# A helical minibinder against L antigen family member 3

The starting design was an 85-residue minibinder made of two helices joined by a loop. It sat with its second helix along a largely helical face of the target, L antigen family member 3 from Chelicerata. All structures here were computed, and every change in binding is a prediction rather than a measurement.

Target sequence: MDLSKQSGVVTESTLSACVRVPFPSEREAEIAYNSLRVDPEPKRSMCSKKMTLDACVLQVDFCAKEARQLRVALNSFFDLLLLATSTMDRFGPAA

Starting design: SNALKKKIEKLEKEIEKLEKEIEELQEELDEAEEELAEAEAAATKRRKSMAIKRKIERLELKLIELEPRKVILQLQLRWAKRAAQ

This is the structural model for those sequences.
């Protein structure tokens, strides 16, 4: 996992993390992707998040100015991911 | 099935190792935050406070690396157990 990009830019540096979650199937990855991408986090975004789907792999790119902000965003995302996947495991994917 | 049992055992071992590592880093972070609060309350010198803040940032960056790995392994473990049923 890459926690930051190149340093060496004279402007404000941002911290970044790229998370890749491999799912057992493309369908499960797609369901998680669609469920998680519609979460409307209003206004108070301290961290930008970009979610992409690559077959069975859900990739999420995070950027924040401070490590604490990045860590909070990652933890929040994983809490939601664990909930969504637990829901799919218990009740099956939505048809 | 034997390959799947081996995979499950490997994942459990790796998760346990990461949990210990994360716990140790969190304890170090808690100690550094206490030290920062004490230094800011007692000292007027900015240099000591900035050094502690850099330490806190370094510890958080390590946790940013380890915490997602633990969660991903936990998911892989859950799915491996599901496949073994």
């Amino acid at each position: 996992m890459d926690l930051s990009k190149q340093s060496g830019v004279v402007t404000e540096s941002t911290l970044s993390a790229c998370v890749r979650v491999p799912f057992p199937s493309e369908r499960e990855a797609e369901i998680a992707y669609n469920s998680l991408r519609v979460d409307p986090e209003p206004k108070r975004s301290m961290c930008s998040k970009k979610m992409t789907l690559d077959a069975c792999v859900l990739q999420v790119d995070f950027c924040a100015k401070e490590a604490r902000q990045l860590r909070v965003a990652l933890n929040s995302f994983f809490d939601l991911l664990l909930l969504a996947t637990s829901t799919m495991d218990r009740f099956g994917p939505a048809a | 099935s034997n390959a799947l049992k081996k995979k499950i055992e490997k994942l459990e071992k790796e998760i346990e190792k990461l949990e210990k590592e994360i716990e140790e880093l969190q304890e170090e972070l808690d100690e550094a935050e206490e030290e920062l609060a004490e230094a800011e309350a007692a000292a007027t010198k900015r240099r000591k406070s900035m050094a502690i803040k850099r330490k806190i940032e370094r510890l958080e960056l390590k946790l940013i690396e380890l915490e997602p790995r633990k969660v991903i392994l936990q998911l892989q473990l859950r799915w491996a157990k599901r496949a073994a049923q």

Near the beginning of helix 2, binder E60 and L61 met target R68 and A67, while binder L63, I64 and E67 gathered around target R71, joined by Q26 from helix 1. In the middle, binder P68, V71, I72 and L75 covered a hydrophobic patch around target F78. At the far end, binder W79 lay against target F23 and P24, and binder R78 and R82 faced an acidic edge formed by target E28 and D89.

## The hydrophobic face and its margins

The first candidate combined P68T and W79F and left the modelled interaction about as strong as before. Threonine kept the proline's contact with target F78 and exchanged target L74 for V19. Phenylalanine still covered target F23 and P24, but the smaller ring no longer reached T85. The starting sequence remained the working design.

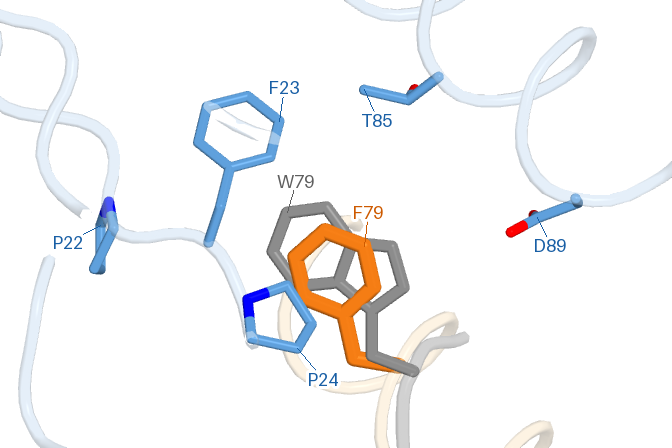
W79F is shown near target P22, F23, P24, T85 and D89, with the old side chain gray, the new one orange and target residues blue. Dashes in these pictures mark polar contacts in a single prediction; a bond that most other predictions lack is treated as absent in the text.

With I64R and L75Y, the predicted effect was strongly negative. Binder I64 had nestled among target A67, L70, R71 and L74, and binder L75 against target L81, L82 and T85. The candidate could not be placed reliably on the target. A charge at one hydrophobic site and a bulky ring at the other could each have spoiled the fit.

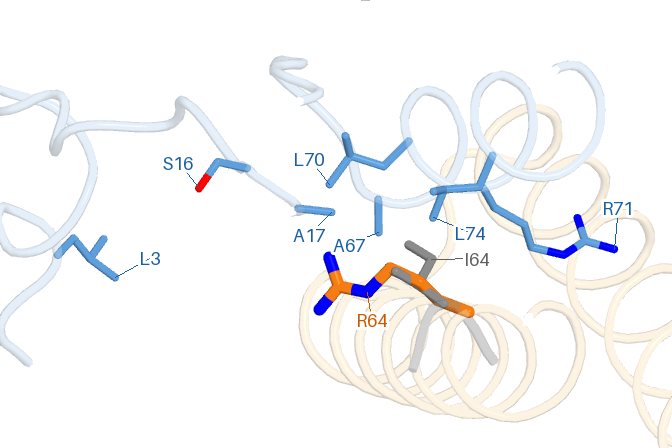
I64R is shown with target L3, S16, A17, A67, L70, R71 and L74.

Pairing L63D with V71Y weakened the modelled interaction. Aspartate replaced the leucine's packing against target R71 with a salt bridge, and tyrosine kept the valine's contacts with target F78 and L82. Binder E60 also paired with target R71, while binder Q26 and E67 lost their bonds to it. The new salt bridges may simply have displaced better partners, though the tyrosine's share could not be separated.

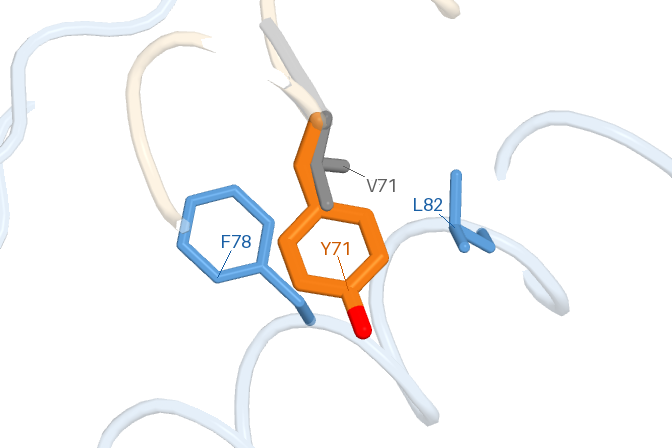
V71Y appears beside target F78 and L82.

Next came I64E and E65W, whose predicted effect was negative. Glutamate still lay against target L70, R71 and L74 but lost A67, while binder position 65 made no lasting contact before or after. The likeliest cost was taking a carboxylate out of water and setting it between leucines.

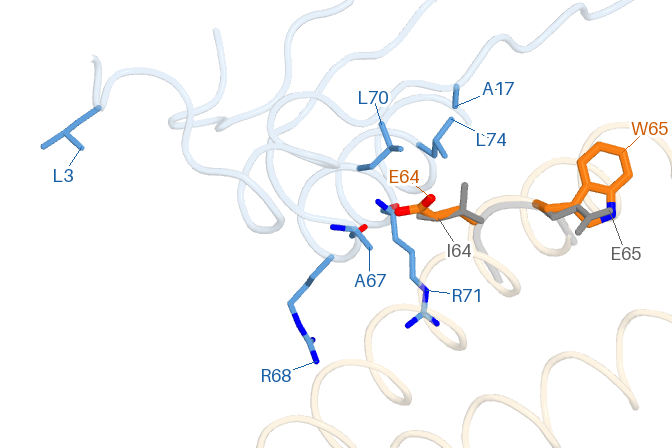
I64E and E65W are drawn with target L3, A17, A67, R68, L70, R71 and L74.

N2M together with V71N strengthened the modelled interaction. Binder position 2, at the start of helix 1, had no stable target contact in either form. Asparagine at 71 stayed against target F78 but gave up the valine's contact with L82, so the contacts did not explain the gain. Both mutations entered the working design.

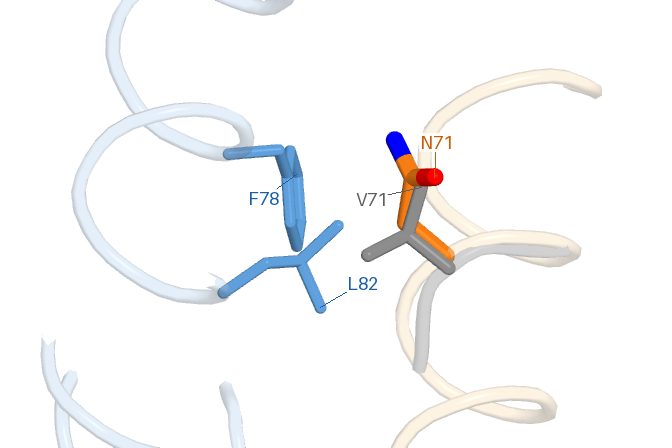
V71N is shown next to target F78 and L82.

On that background, K62E and L75Q made the modelled interaction much weaker, and no dependable placement emerged. Binder K62 had made no steady contact, whereas L75 had rested on target L81, L82 and T85. Putting a polar amide on that mostly nonpolar surface seemed the more probable cause, consistent with the earlier candidate that replaced this leucine.

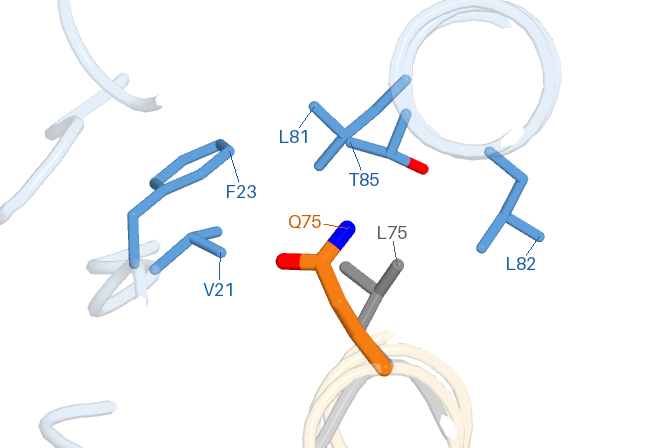
L75Q, laid onto the earlier design's pose, is shown with target V21, F23, L81, L82 and T85.

## The charged flanks

The candidate carrying E67Q and R82N had a large negative predicted effect. Glutamine at 67 reduced a salt bridge with target R71 to a hydrogen bond. Asparagine at 82 lost the arginine's bridges to target E28 and D89 and only grazed the latter. The binder also shifted, and its L75 came away from target T85. These widely separated charge pairs may have held the helix in register, but their contributions were not isolated.

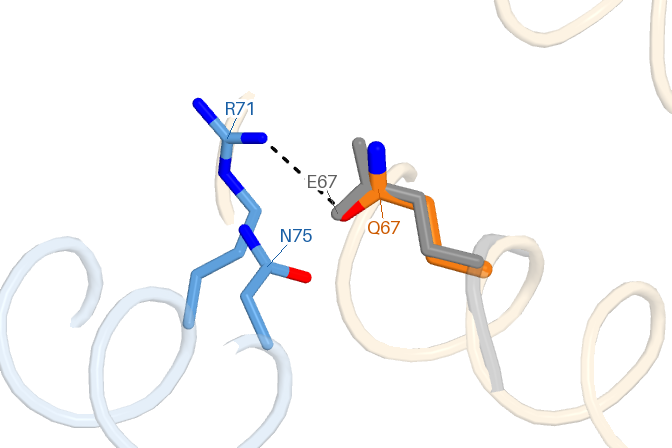
E67Q is drawn with target R71 and N75.

When L29K and L63A were introduced, the modelled interaction weakened sharply. Binder L29, on helix 1, had only brushed target R71, and lysine there brought a positive charge close to the arginine. Alanine at 63 still touched target R71, while binder E60 turned from target R68 to R71. Repulsion, a smaller packing surface and that rearrangement were all plausible costs.

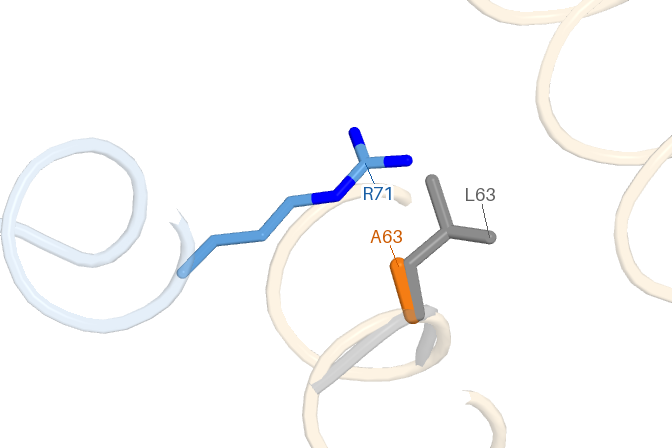
L63A appears alongside target R71.

The predicted effect of L61E with L73M was negative. Binder L61 had leaned on target K5 and A67, whereas glutamate scarcely reached A67 and formed no salt bridge with the lysine. Binder position 73 had no regular contact either way, which pointed to lost packing at 61 as the reason.

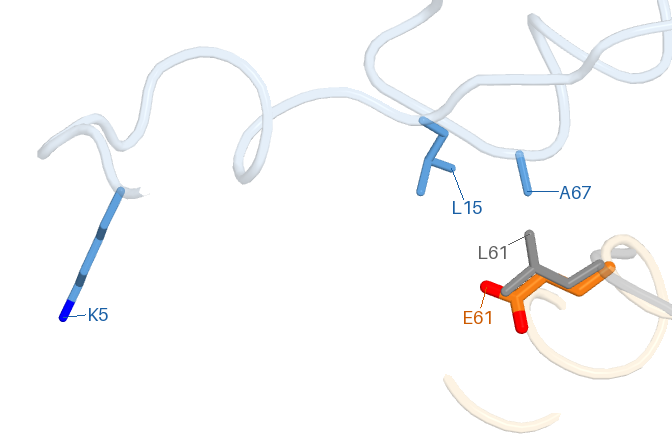
L61E is shown with target K5, L15 and A67.

## Along the contact face of helix 2

P68T returned, this time with R78M, and the modelled interaction grew stronger. Threonine left target L74, kept F78 and picked up M1 and V19. Methionine stayed against target T85 and S86 without the arginine's hydrogen bond to T85 or salt bridge to D89, and binder W79 gained target P22. Removing a mid-helix proline might have helped, but P68T had brought no gain beside W79F, so the credit belonged to the pair. Both were carried forward.

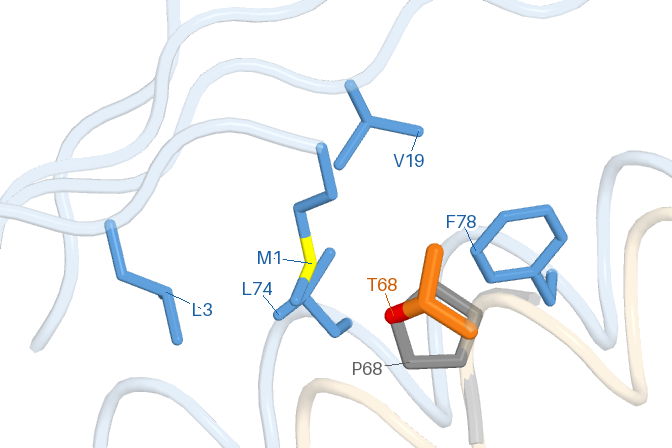
P68T is drawn among target M1, L3, V19, L74 and F78.

L63F and I64V gave a far weaker modelled interaction. Phenylalanine lay against target R71 as leucine had, but binder Q26 lost its hydrogen bond to that arginine. Valine retained target L70, R71 and L74 while losing M1. Crowding at 63 or underfilling at 64 may have mattered, although the contact changes looked modest for so large a loss.

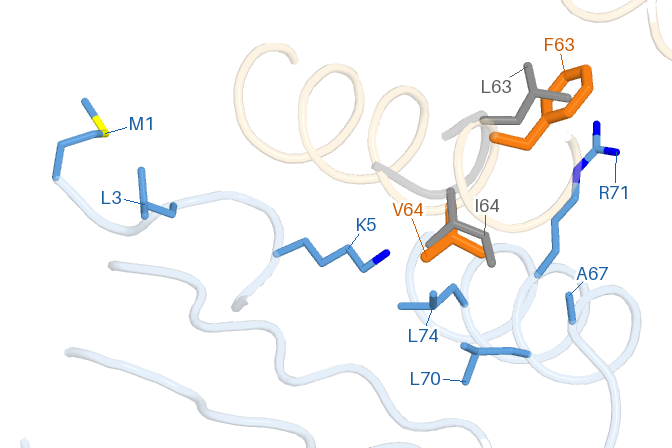
I64V and L63F are shown with target M1, L3, K5, A67, L70, R71 and L74.

With E60Y and N71W, the predicted effect was roughly neutral. Tyrosine traded the glutamate's salt bridges to target R68 and R71 for a hydrogen bond to R68, lying across A67 and both arginines. Tryptophan added target L74 and N75 to the existing F78 contact. The broader coverage brought no evident benefit, and neither mutation was kept.

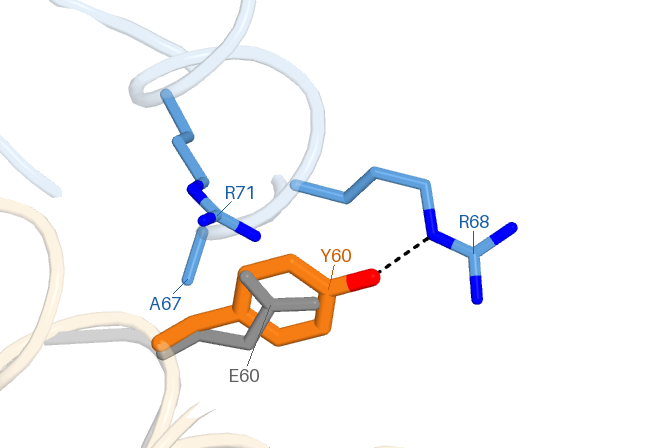
E60Y appears with target A67, R68 and R71.

## Around the target's arginines

Combining L29F with E67D had a strongly negative predicted effect. Binder position 29 exchanged a glancing contact with target R71 for one with R68, and aspartate at 67 preserved the salt bridge to target R71. The contacts offered little explanation; the shorter acid may have strained that pairing, or the ring may have fitted poorly on helix 1.

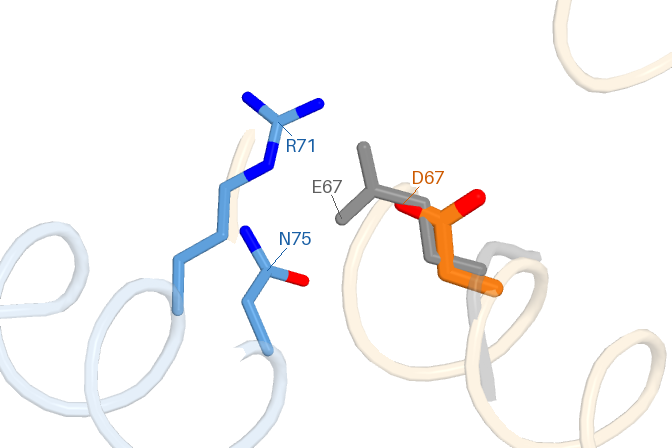
E67D is shown beside target R71 and N75.

A43G and E60Q made the modelled interaction stronger. Position 43 lay in the binder's loop, with no persistent target contact before or after. Glutamine at 60 remained against target A67 and R68, with a hydrogen bond to target R71 in place of salt bridges to both arginines. A neutral amide may have been cheaper to shield from water, or glycine may have eased the turn. Both joined the working design.

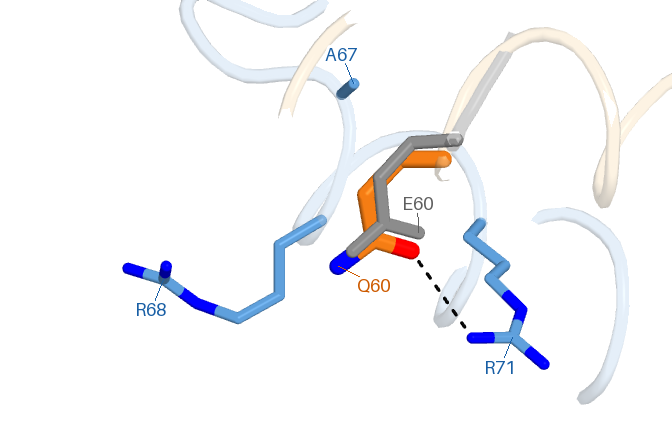
E60Q is drawn with target A67, R68 and R71.

After E57D and Q60N, the modelled interaction was essentially unchanged. Aspartate at 57, early in helix 2, lost the salt bridge to target K5 and just skimmed A67. Asparagine kept target A67 and R68 but dropped the hydrogen bond to R71. Neither polar link therefore seemed essential, and the working design stayed as it was.

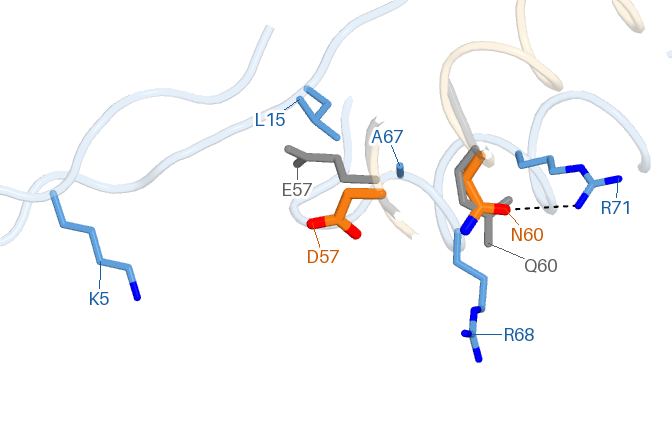
Q60N and E57D are shown with target K5, L15, A67, R68 and R71.

E57Q with N71Y had no appreciable predicted effect. Glutamine gave up the bridge to target K5 for faint contacts with L15 and A67. Tyrosine hydrogen-bonded to target N75 and lay against N75, F78 and L82. A loss and a gain may have cancelled, or both sites may have been tolerant; neither mutation was adopted.

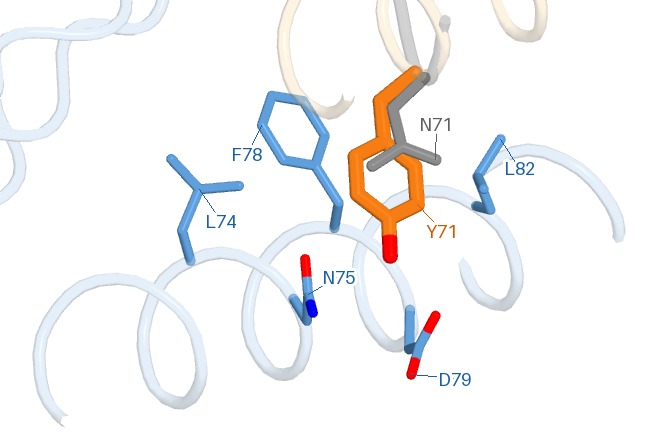
N71Y appears with target L74, N75, F78, D79 and L82.

## The whole interface

The best design carried N2M, A43G, E60Q, P68T, V71N and R78M. Its modelled interaction was much stronger than that of the starting design, and its interface was predicted with confidence.

Final design: SMALKKKIEKLEKEIEKLEKEIEELQEELDEAEEELAEAEAAGTKRRKSMAIKRKIERLQLKLIELETRKNILQLQLMWAKRAAQ

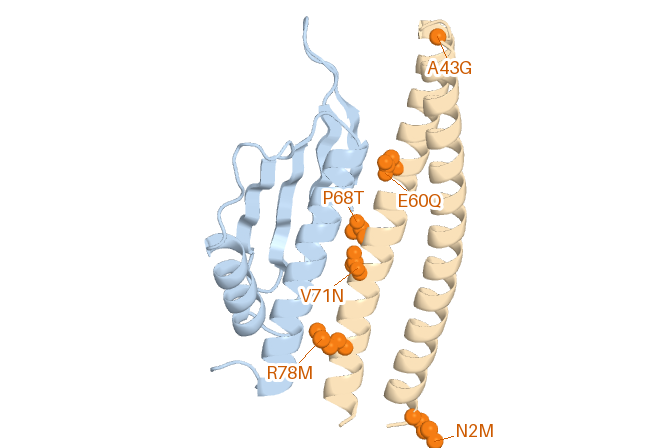
The final complex is shown with the target pale blue, the binder pale orange and the side chains that differ from the start as orange spheres.

For this target, the predictions favored a helix with a hydrophobic center and complementary charges on either side, though mutations always came in pairs and each position's preference is an inference. The center called for aliphatic side chains: binder I64 against target M1, L70 and R71, and binder L75 against target L81, L82 and T85, supported by leucines at binder 61 and 63. Binder I72 covered target F78, and binder W79 spanned target P22 to P24 and T85. On the flanks, the favored designs offered target R71 a glutamate at 67 and a hydrogen bond from Q26, and met target E28 and D89 with an arginine at 82.

Other salt bridges appeared dispensable. The predictions favored a neutral amide at binder 60, threonine at 68 together with methionine at 78, and asparagine at 71, where candidates with large aromatics did no better. They argued against charged or polar replacements at binder 61, 64 and 75, resizing 63 and 64, shortening or neutralizing 67, removing the arginine at 82, and bringing a positive charge close to target R71.